Target, large ribosomal subunit protein bL21 from the Terrabacteria group (possibly one domain of it): MAYAIIETGGKQLRVEPGRFYDVERLPIEPEGTIDLEQVLLVQTDSQVHVGQPYVSGAVVSGTVMEHRRGPKVIVYKMRPKKKTRRKKGHRQELTRIMINEIRLNGESLGG
Starting binder, a nanobody: DVQLQASGGGSVQAGGSLRLSCVASQNILSFEYMGWYRQVPGSQRERVALISRAYTIRAGSVEGRFTISRDNAKNSIYLQMNNLKPEDSAVYYCRAKKDGSYWGQGTQVTVSS

The two are predicted to dock like this:
């Protein structure tokens, strides 16, 4: 089965069709769909396509399942603190997406 | 100062298609994202579709029917609207998000049954 490595929110995430993942909050309601185009790598059964930095023609498609607020905001433990250091609590607003499909040049590689 | 010019609205029968265009006054790759919103009188603007360098997203109500795209050379985004329904009738607004929000003038879409 195929997988891809995508870049989202400054992070890399390995994704497979049929699995869900939490990413930074997306500005769309549940049941909305997303196509992720910053694909760093696509692995097929026989080949690896490595992006420069992104694999041309690669798209990872998914559906927004729900928005969540992450309960584990660990940024707090890191502040030695001083100057009113804003712990930037971002509050870990997250969106759970189900990955439906990985496409390369319009051809589905899984899902 | 960002200016957006939206066009492509009109009247069409249910099942028909329209293509909206939005031209920006500056390089659209500088925006966090652009997109289309729609508003029926008496309601809040609702998000229809957004596009960024990293992703596109579409509301569930238009999934499978609307496609958002961009042409970086023309500083434009587009909304291809297929299989239109009377419920899609609204004023459509283009938006660009950068350090603030910039809105185009609305373009009316009317779908008759």
């Amino acid at each position: 089965m195929a997988y891809a490595i995508i870049e989202t929110g400054g992070k890399q995430l390995r994704v497979e069709p049929g699995r869900f993942y939490d990413v930074e909050r997306l500005p769309i309601e549940p049941e909305g769909t997303i196509d992720l185009e910053q694909v760093l790598l696509v692995q097929t059964d026989s080949q690896v396509h490595v992006g420069q930095p992104y694999v041309s023609g690669a798209v990872v498609s998914g559906t927004v399942m729900e928005h969540r607020r992450g309960p584990k905001v660990i940024v707090y433990k890191m502040r030695p603190k001083k100057k009113t250091r804003r712990k930037k609590g971002h509050r870990q607003e997250l969106t759970r997406i189900m990955i439906n499909e990985i496409r390369l040049n319009g051809e589905s590689l899984g899902g | 100062d960002v200016q957006l010019q939206a066009s492509g609205g009109g009247s069409v029968q249910a099942g028909g298609s329209l293509r909206l265009s939005c031209v920006a006054s500056q390089n659209i790759l500088s925006f966090e994202y652009m997109g289309w919103y729609r508003q029926v009188p008496g309601s809040q603007r609702e998000r229809v579709a957004l596009i960024s360098r990293a992703y596109t997203i579409r509301a569930g109500s238009v999934e499978g029917r609307f496609t958002i795209s961009r042409d970086n050379a023309k500083n434009s985004i587009y909304l291809q609207m297929n299989n239109l329904k009377p419920e899609d009738s609204a004023v459509y607004y283009c938006r660009a998000k950068k350090d603030g929000s910039y809105w185009g003038q609305g373009t009316q879409v009317t779908v008759s049954s």

The target is a protein of the large ribosomal subunit. The site is a short stretch running from L26 to Q38: a loop (L26 to E29), a strand (E31 to L36), then another loop (E37 and Q38). It mixes greasy residues (L26, P27, I28, I34, L36) with acidic ones (E29, E31, D35, E37).

The binder meets it mostly through its second CDR loop, with help from the framework. In the starting model, binder Y55 lies against target L26, I34 and L36, while binder I57 covers P27, I28 and I34. Binder R58 forms a salt bridge with D35, and binder R47 forms one with E29. The backbones of binder A54, T56 and R58 hydrogen-bond to the backbones of E37, D35 and T33. Binder residues are numbered sequentially along the chain shown, not by an antibody scheme.

Every structure here is a model, and every statement about binding is a prediction drawn from it, not a measurement. Each design makes one mutation in the baseline, the best design so far, and replaces it only if it is predicted to bind better.

## Design 1: A59V

Q: Binder A59 sits at the end of the second CDR loop, where its small side chain only just reaches target I28 and G32. Valine is bulkier and greasier. Is predicted binding to the target worse or better with A59V?

A: Worse, by prediction. The baseline stays as it was. V59 does make fuller contact with I28, so the contacts listed don't explain the loss. Perhaps the added bulk is poorly accommodated here.

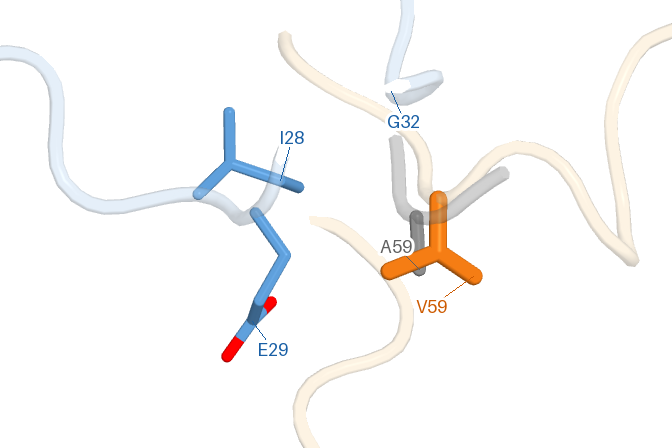
Close-up of A59V with target residues I28, E29 and G32; the old side chain is gray, the new one orange and the target's residues blue. Each close-up shows one of several predicted models, with close polar atoms joined by dashes; the discussion ignores those that don't recur across predictions.

## Design 2: Y55R

Q: Binder Y55, in the second CDR loop, rests its aromatic ring against target L26, I34 and L36. Arginine is long and positively charged. Does the Y55R variant lose predicted affinity for the target?

A: Yes, affinity is predicted to be lost, and by a large margin. The baseline is kept. The model doesn't settle on a pose that can be trusted, so no new contacts can be read from it. A likely reason is that a charged side chain is a poor substitute for an aromatic ring against a greasy patch.

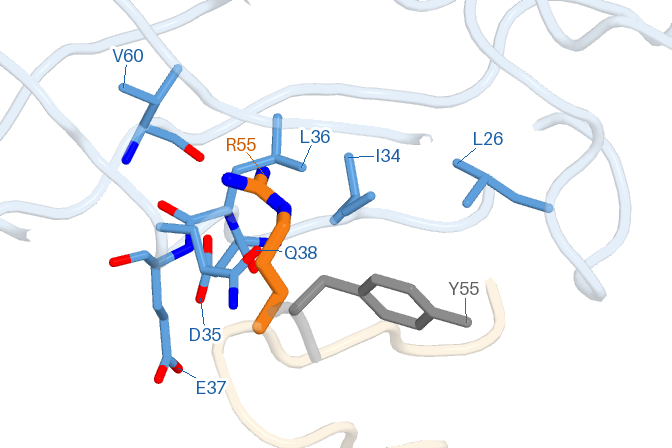
Close-up of Y55R, with the variant laid onto the earlier design's pose, and target residues L26, I34, D35, L36, E37, Q38 and V60.

## Design 3: Y55D

Q: The same tyrosine, touching the same L26, I34 and L36, now becomes aspartate, which is short and negatively charged. Could you give me your best estimate of whether Y55D strengthens, weakens or preserves binding to the target?

A: Weakens, by this computed estimate, so Y55 stays in the baseline. The binder also adopts a different pose: D55 now lies against target R19 and F20, and its side chain hydrogen-bonds to the backbone of F20. The likely reason is that a small acid offers little to the greasy residues that the tyrosine covered.

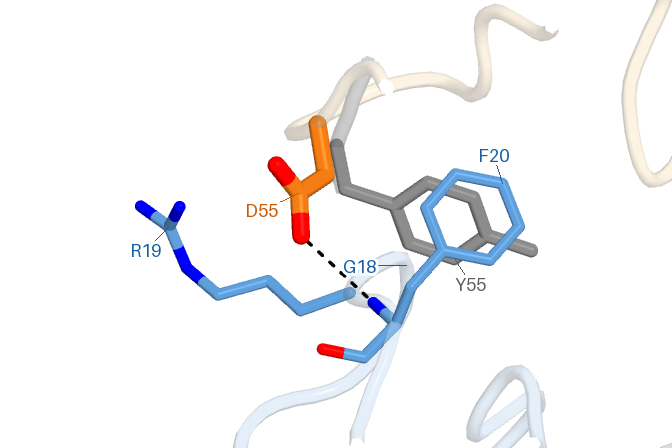
Close-up of Y55D, with the old binder laid onto the new pose, and target residues G18, R19 and F20.

## Design 4: Y55W

Q: Once more Y55, with its contacts to L26, I34 and L36, is replaced, this time by tryptophan, a larger aromatic. In the computational model, does Y55W tighten or loosen the complex with the target?

A: It tightens the modelled complex, and W55 is carried forward into the baseline. W55 lies against L26, P27 and I34; contact with P27 is new, while that with L36 drops out. Binder R58 also gives up its side-chain hydrogen bond to T33. The gain probably comes from the broader aromatic surface suiting this greasy patch.

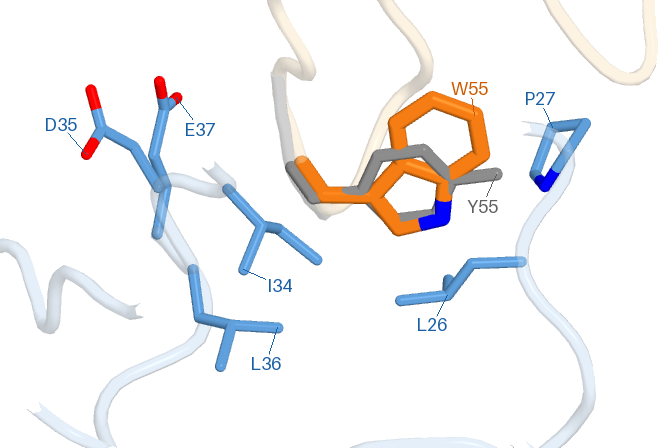
Close-up of Y55W with target residues L26, P27, I34, D35, L36 and E37.

## Design 5: R58Y

Q: In the baseline, binder R58 does two things: its backbone hydrogen-bonds to the backbone of target T33, and its charged side chain forms a salt bridge with D35. Tyrosine is large but uncharged. Comment on whether R58Y favours or disfavours predicted binding to the target.

A: It strongly disfavours binding, by prediction, and R58 stays. Y58 keeps the backbone bond to T33 but has no salt bridge with D35. Binder E63 also loses its hydrogen bond to T33. The missing charge pairing is the likeliest reason for the drop.

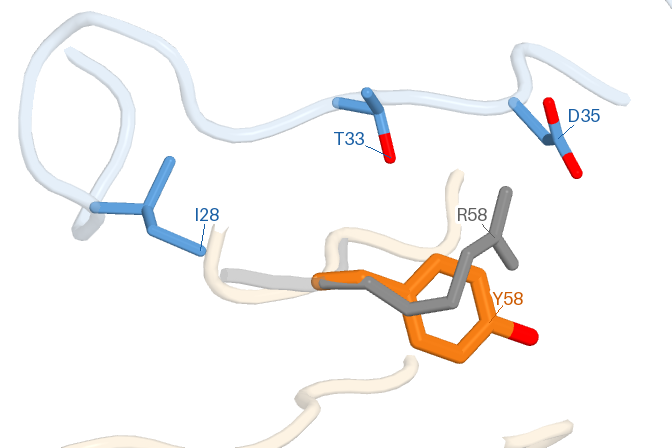
Close-up of R58Y with target residues I28, T33 and D35.

## Design 6: Y33F

Q: Binder Y33, in the first CDR loop, rests against target P27. Phenylalanine keeps the ring and removes only the hydroxyl group. How does Y33F look for predicted binding?

A: Poor; binding is predicted to deteriorate, and the baseline keeps Y33. F33 still lies against P27, so the contacts don't explain the result. All that can be said is that the hydroxyl appears to help in some way they don't show.

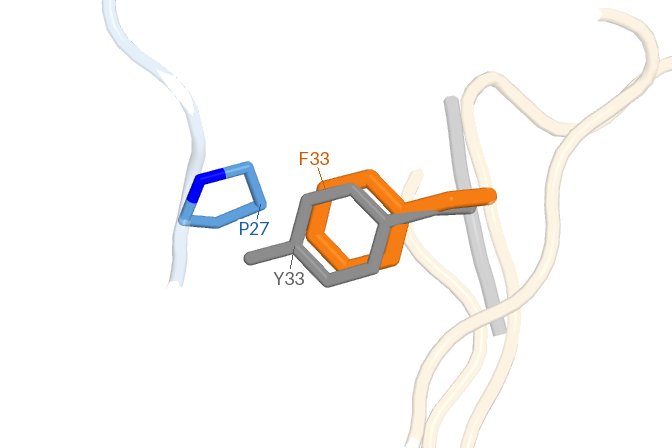
Close-up of Y33F with target residue P27.

## Design 7: I57M

Q: Binder I57, two positions along from W55, covers target P27, I28 and I34. Methionine is also greasy, but longer and more flexible. Is predicted binding to the target worse or better with I57M?

A: Neither; it is predicted to be about the same, so I57 stays. M57 keeps all three contacts and adds L26. Around it, W55 exchanges L26 for L36, and the R58 side chain regains a hydrogen bond to T33. One greasy side chain has replaced another, which may be why these shifts bring no clear net change.

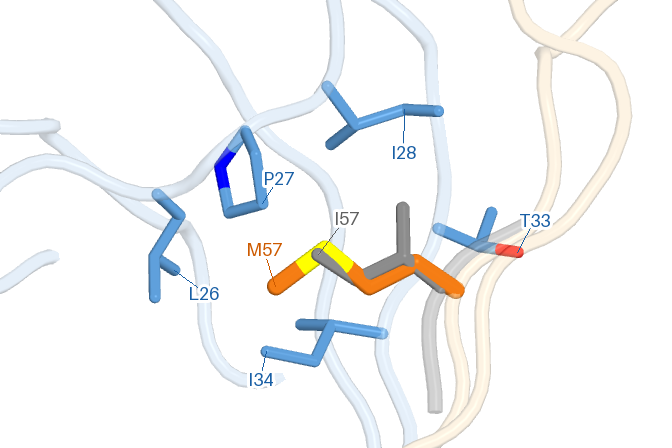
Close-up of I57M with target residues L26, P27, I28, T33 and I34.

## Design 8: R58I

Q: Back to binder R58, with its backbone bond to T33 and its salt bridge to D35. Isoleucine is greasy, uncharged and smaller than tyrosine. Does the R58I variant lose predicted affinity for the target?

A: Yes, a large loss of affinity is predicted, and R58 remains in the baseline. I58 keeps the backbone bond to T33, but the salt bridge with D35 is gone. Two quite different uncharged side chains have now done badly here, which again points to the arginine's charge.

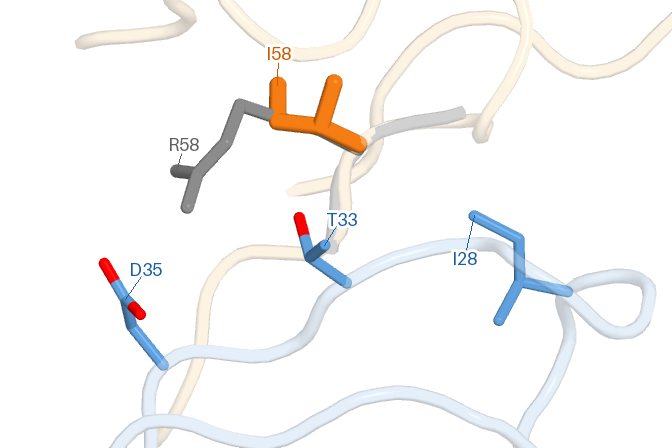
Close-up of R58I with target residues I28, T33 and D35.

## Design 9: R53N

Q: Binder R53, also in the second CDR loop, comes only marginally close to target Q38. Asparagine is shorter, polar and uncharged. Could you give me your best estimate of whether R53N strengthens, weakens or preserves binding to the target?

A: Preserves it, more or less, by this computed estimate; the baseline doesn't change. N53 is just as marginal a neighbour of Q38. A side chain that does so little at the interface probably has little to lose.

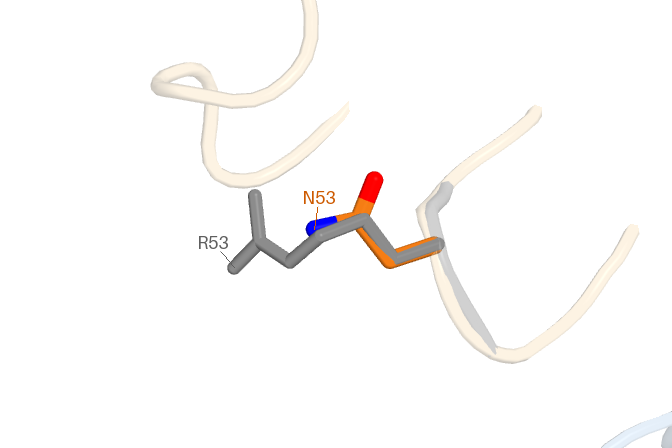
Close-up of R53N, where no target residue is close enough to be drawn.

## Design 10: W55F

Q: Binder W55 lies against target L26, P27 and I34. Phenylalanine is aromatic too, but smaller. In the computational model, does W55F tighten or loosen the complex with the target?

A: It loosens the modelled complex, so W55 is kept. F55 holds on to I34 alone, without L26 or P27. The smaller ring probably covers too little of the greasy patch.

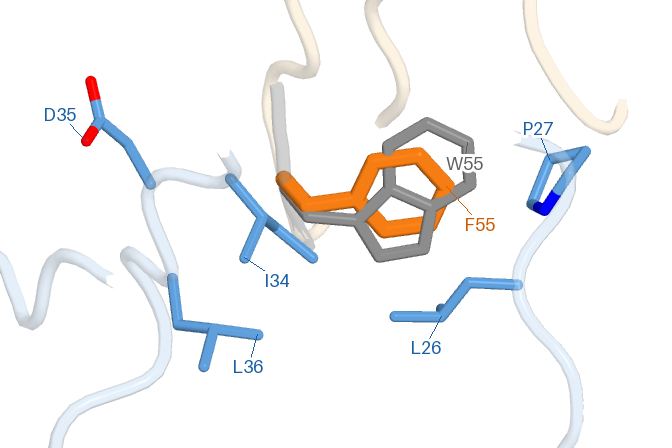
Close-up of W55F with target residues L26, P27, I34, D35 and L36.

## Design 11: T56I

Q: Binder T56 meets the target through its backbone, which hydrogen-bonds to the backbone of D35. Isoleucine replaces a polar side chain with a greasy one. Comment on whether T56I favours or disfavours predicted binding to the target.

A: It does neither; predicted binding is about the same, and T56 stays. I56 makes the same backbone bond to D35. Since the backbone does the work here, the side chain probably matters little.

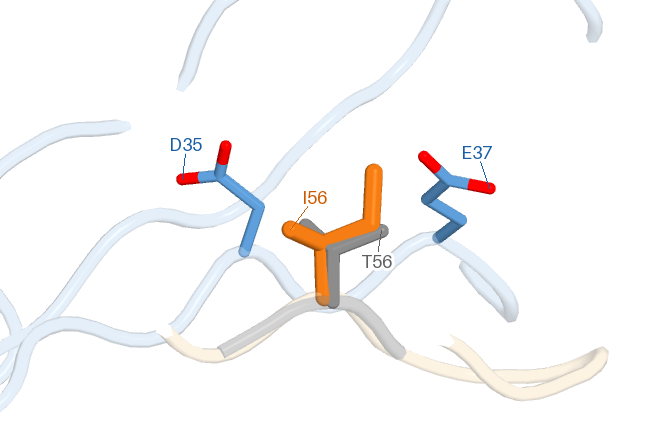
Close-up of T56I with target residues D35 and E37.

## Design 12: T56S

Q: The same T56, with the same backbone bond to D35, now becomes serine, which is smaller but still polar. How does T56S look for predicted binding?

A: Unremarkable, with binding predicted to be about unchanged, and the baseline stands. S56 keeps the backbone bond, and the R58 side chain picks up a hydrogen bond to T33. That extra bond brings no clear gain, and the result again suggests a position that works through its backbone.

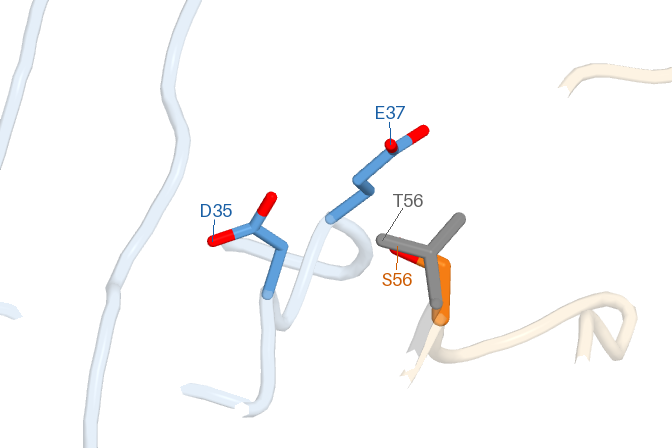
Close-up of T56S with target residues D35 and E37.

## Design 13: L29F

Q: Binder L29, in the first CDR loop, has no lasting contact with the target. Phenylalanine is larger and aromatic. Is predicted binding to the target worse or better with L29F?

A: Neither; it is predicted to be about the same, and L29 stays. F29 makes no lasting contact either, so the swap probably leaves the interface much as it was.

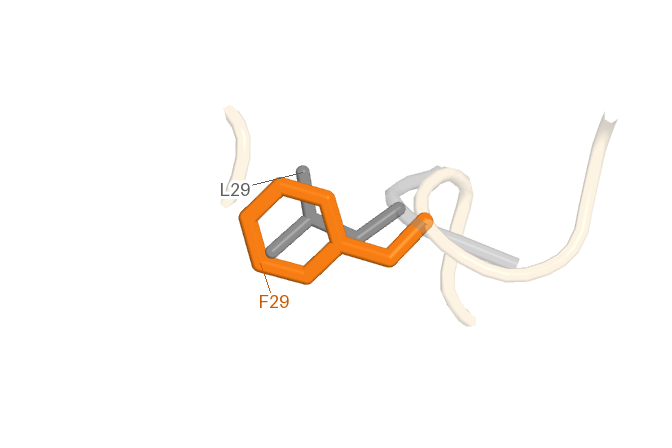
Close-up of L29F, where no target residue is close enough to be drawn.

## Design 14: I57A

Q: Binder I57, still covering target P27, I28 and I34, is cut back to alanine, a much smaller side chain. Does the I57A variant lose predicted affinity for the target?

A: No, it is predicted to gain affinity, and A57 joins W55 in the baseline. A57 itself touches only I28, having given up P27 and I34, while W55 now reaches L36. With fewer contacts at the mutated position, the contact list doesn't account for the improvement.

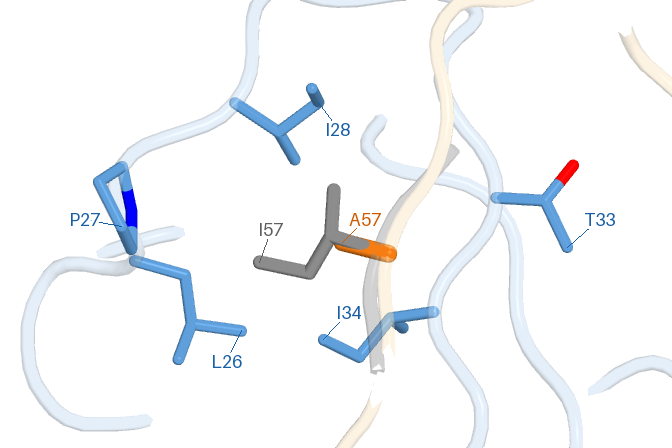
Close-up of I57A with target residues L26, P27, I28, T33 and I34.

## Design 15: T56S

Q: This mutation returns, now in a baseline carrying both W55 and A57. T56 still offers its backbone bond to D35. Could you give me your best estimate of whether T56S strengthens, weakens or preserves binding to the target?

A: Preserves it, roughly, by this computed estimate, and T56 stays. S56 keeps the backbone bond to D35. The position seems as tolerant beside A57 as it was beside I57, probably for the same reason.

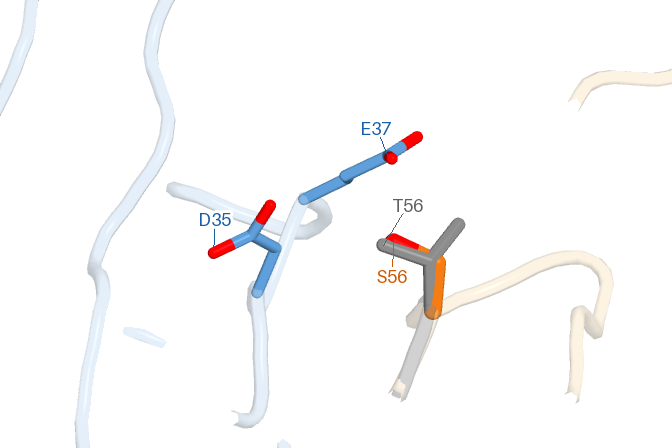
Close-up of T56S, in the baseline with W55 and A57, with target residues D35 and E37.

## Design 16: A57L

Q: Binder A57 touches only target I28. Leucine restores a large greasy side chain. In the computational model, does A57L tighten or loosen the complex with the target?

A: Neither; the modelled complex is about as strong as before, and A57 stays. L57 reaches L26, P27, I28 and I34, but W55 loses L36 and E63 loses its hydrogen bond to T33. The new contacts may be offset by those losses.

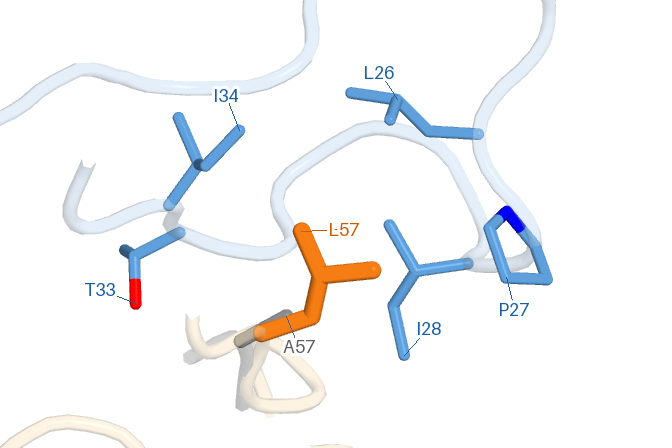
Close-up of A57L with target residues L26, P27, I28, T33 and I34.

## The best design

The best design carries two mutations, Y55W and I57A, and is predicted to bind far better than the starting nanobody: DVQLQASGGGSVQAGGSLRLSCVASQNILSFEYMGWYRQVPGSQRERVALISRAWTARAGSVEGRFTISRDNAKNSIYLQMNNLKPEDSAVYYCRAKKDGSYWGQGTQVTVSS

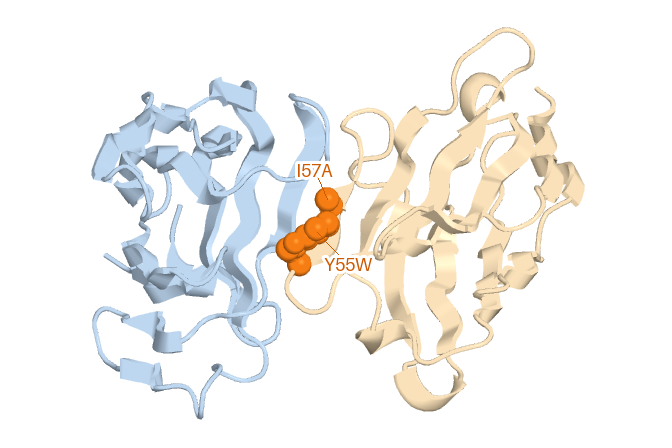
The whole final complex, with the target pale blue, the binder pale orange and the side chains that differ from the start shown as orange spheres.

## What this target wants from a binder

The predictions favor a large aromatic side chain at position 55, against the greasy patch of L26, P27, I34 and L36. Tryptophan does better than tyrosine or phenylalanine, and the charged arginine and aspartate both do badly.

At position 58 they favor arginine, which pairs with D35. Tyrosine and isoleucine keep the backbone bond to T33, yet both are predicted to be far worse, so an uncharged residue is best avoided there.

Position 57 is subtler. Alanine is predicted to beat isoleucine, but methionine does as well as isoleucine, and leucine as well as alanine. Small is a good choice, not a proven rule, and more contact there doesn't reliably mean better binding.

The predictions also favor keeping tyrosine at 33 and alanine at 59, though the contacts explain neither preference. Position 56 accepts threonine, serine or isoleucine, as its backbone makes the bond to D35. The single swaps tried at 29 and 53 change little.

Binder R47, L50, A54 and E63 also touch the target in the final model, with R47 forming a salt bridge to E29. None of them was mutated, so their importance is only inferred.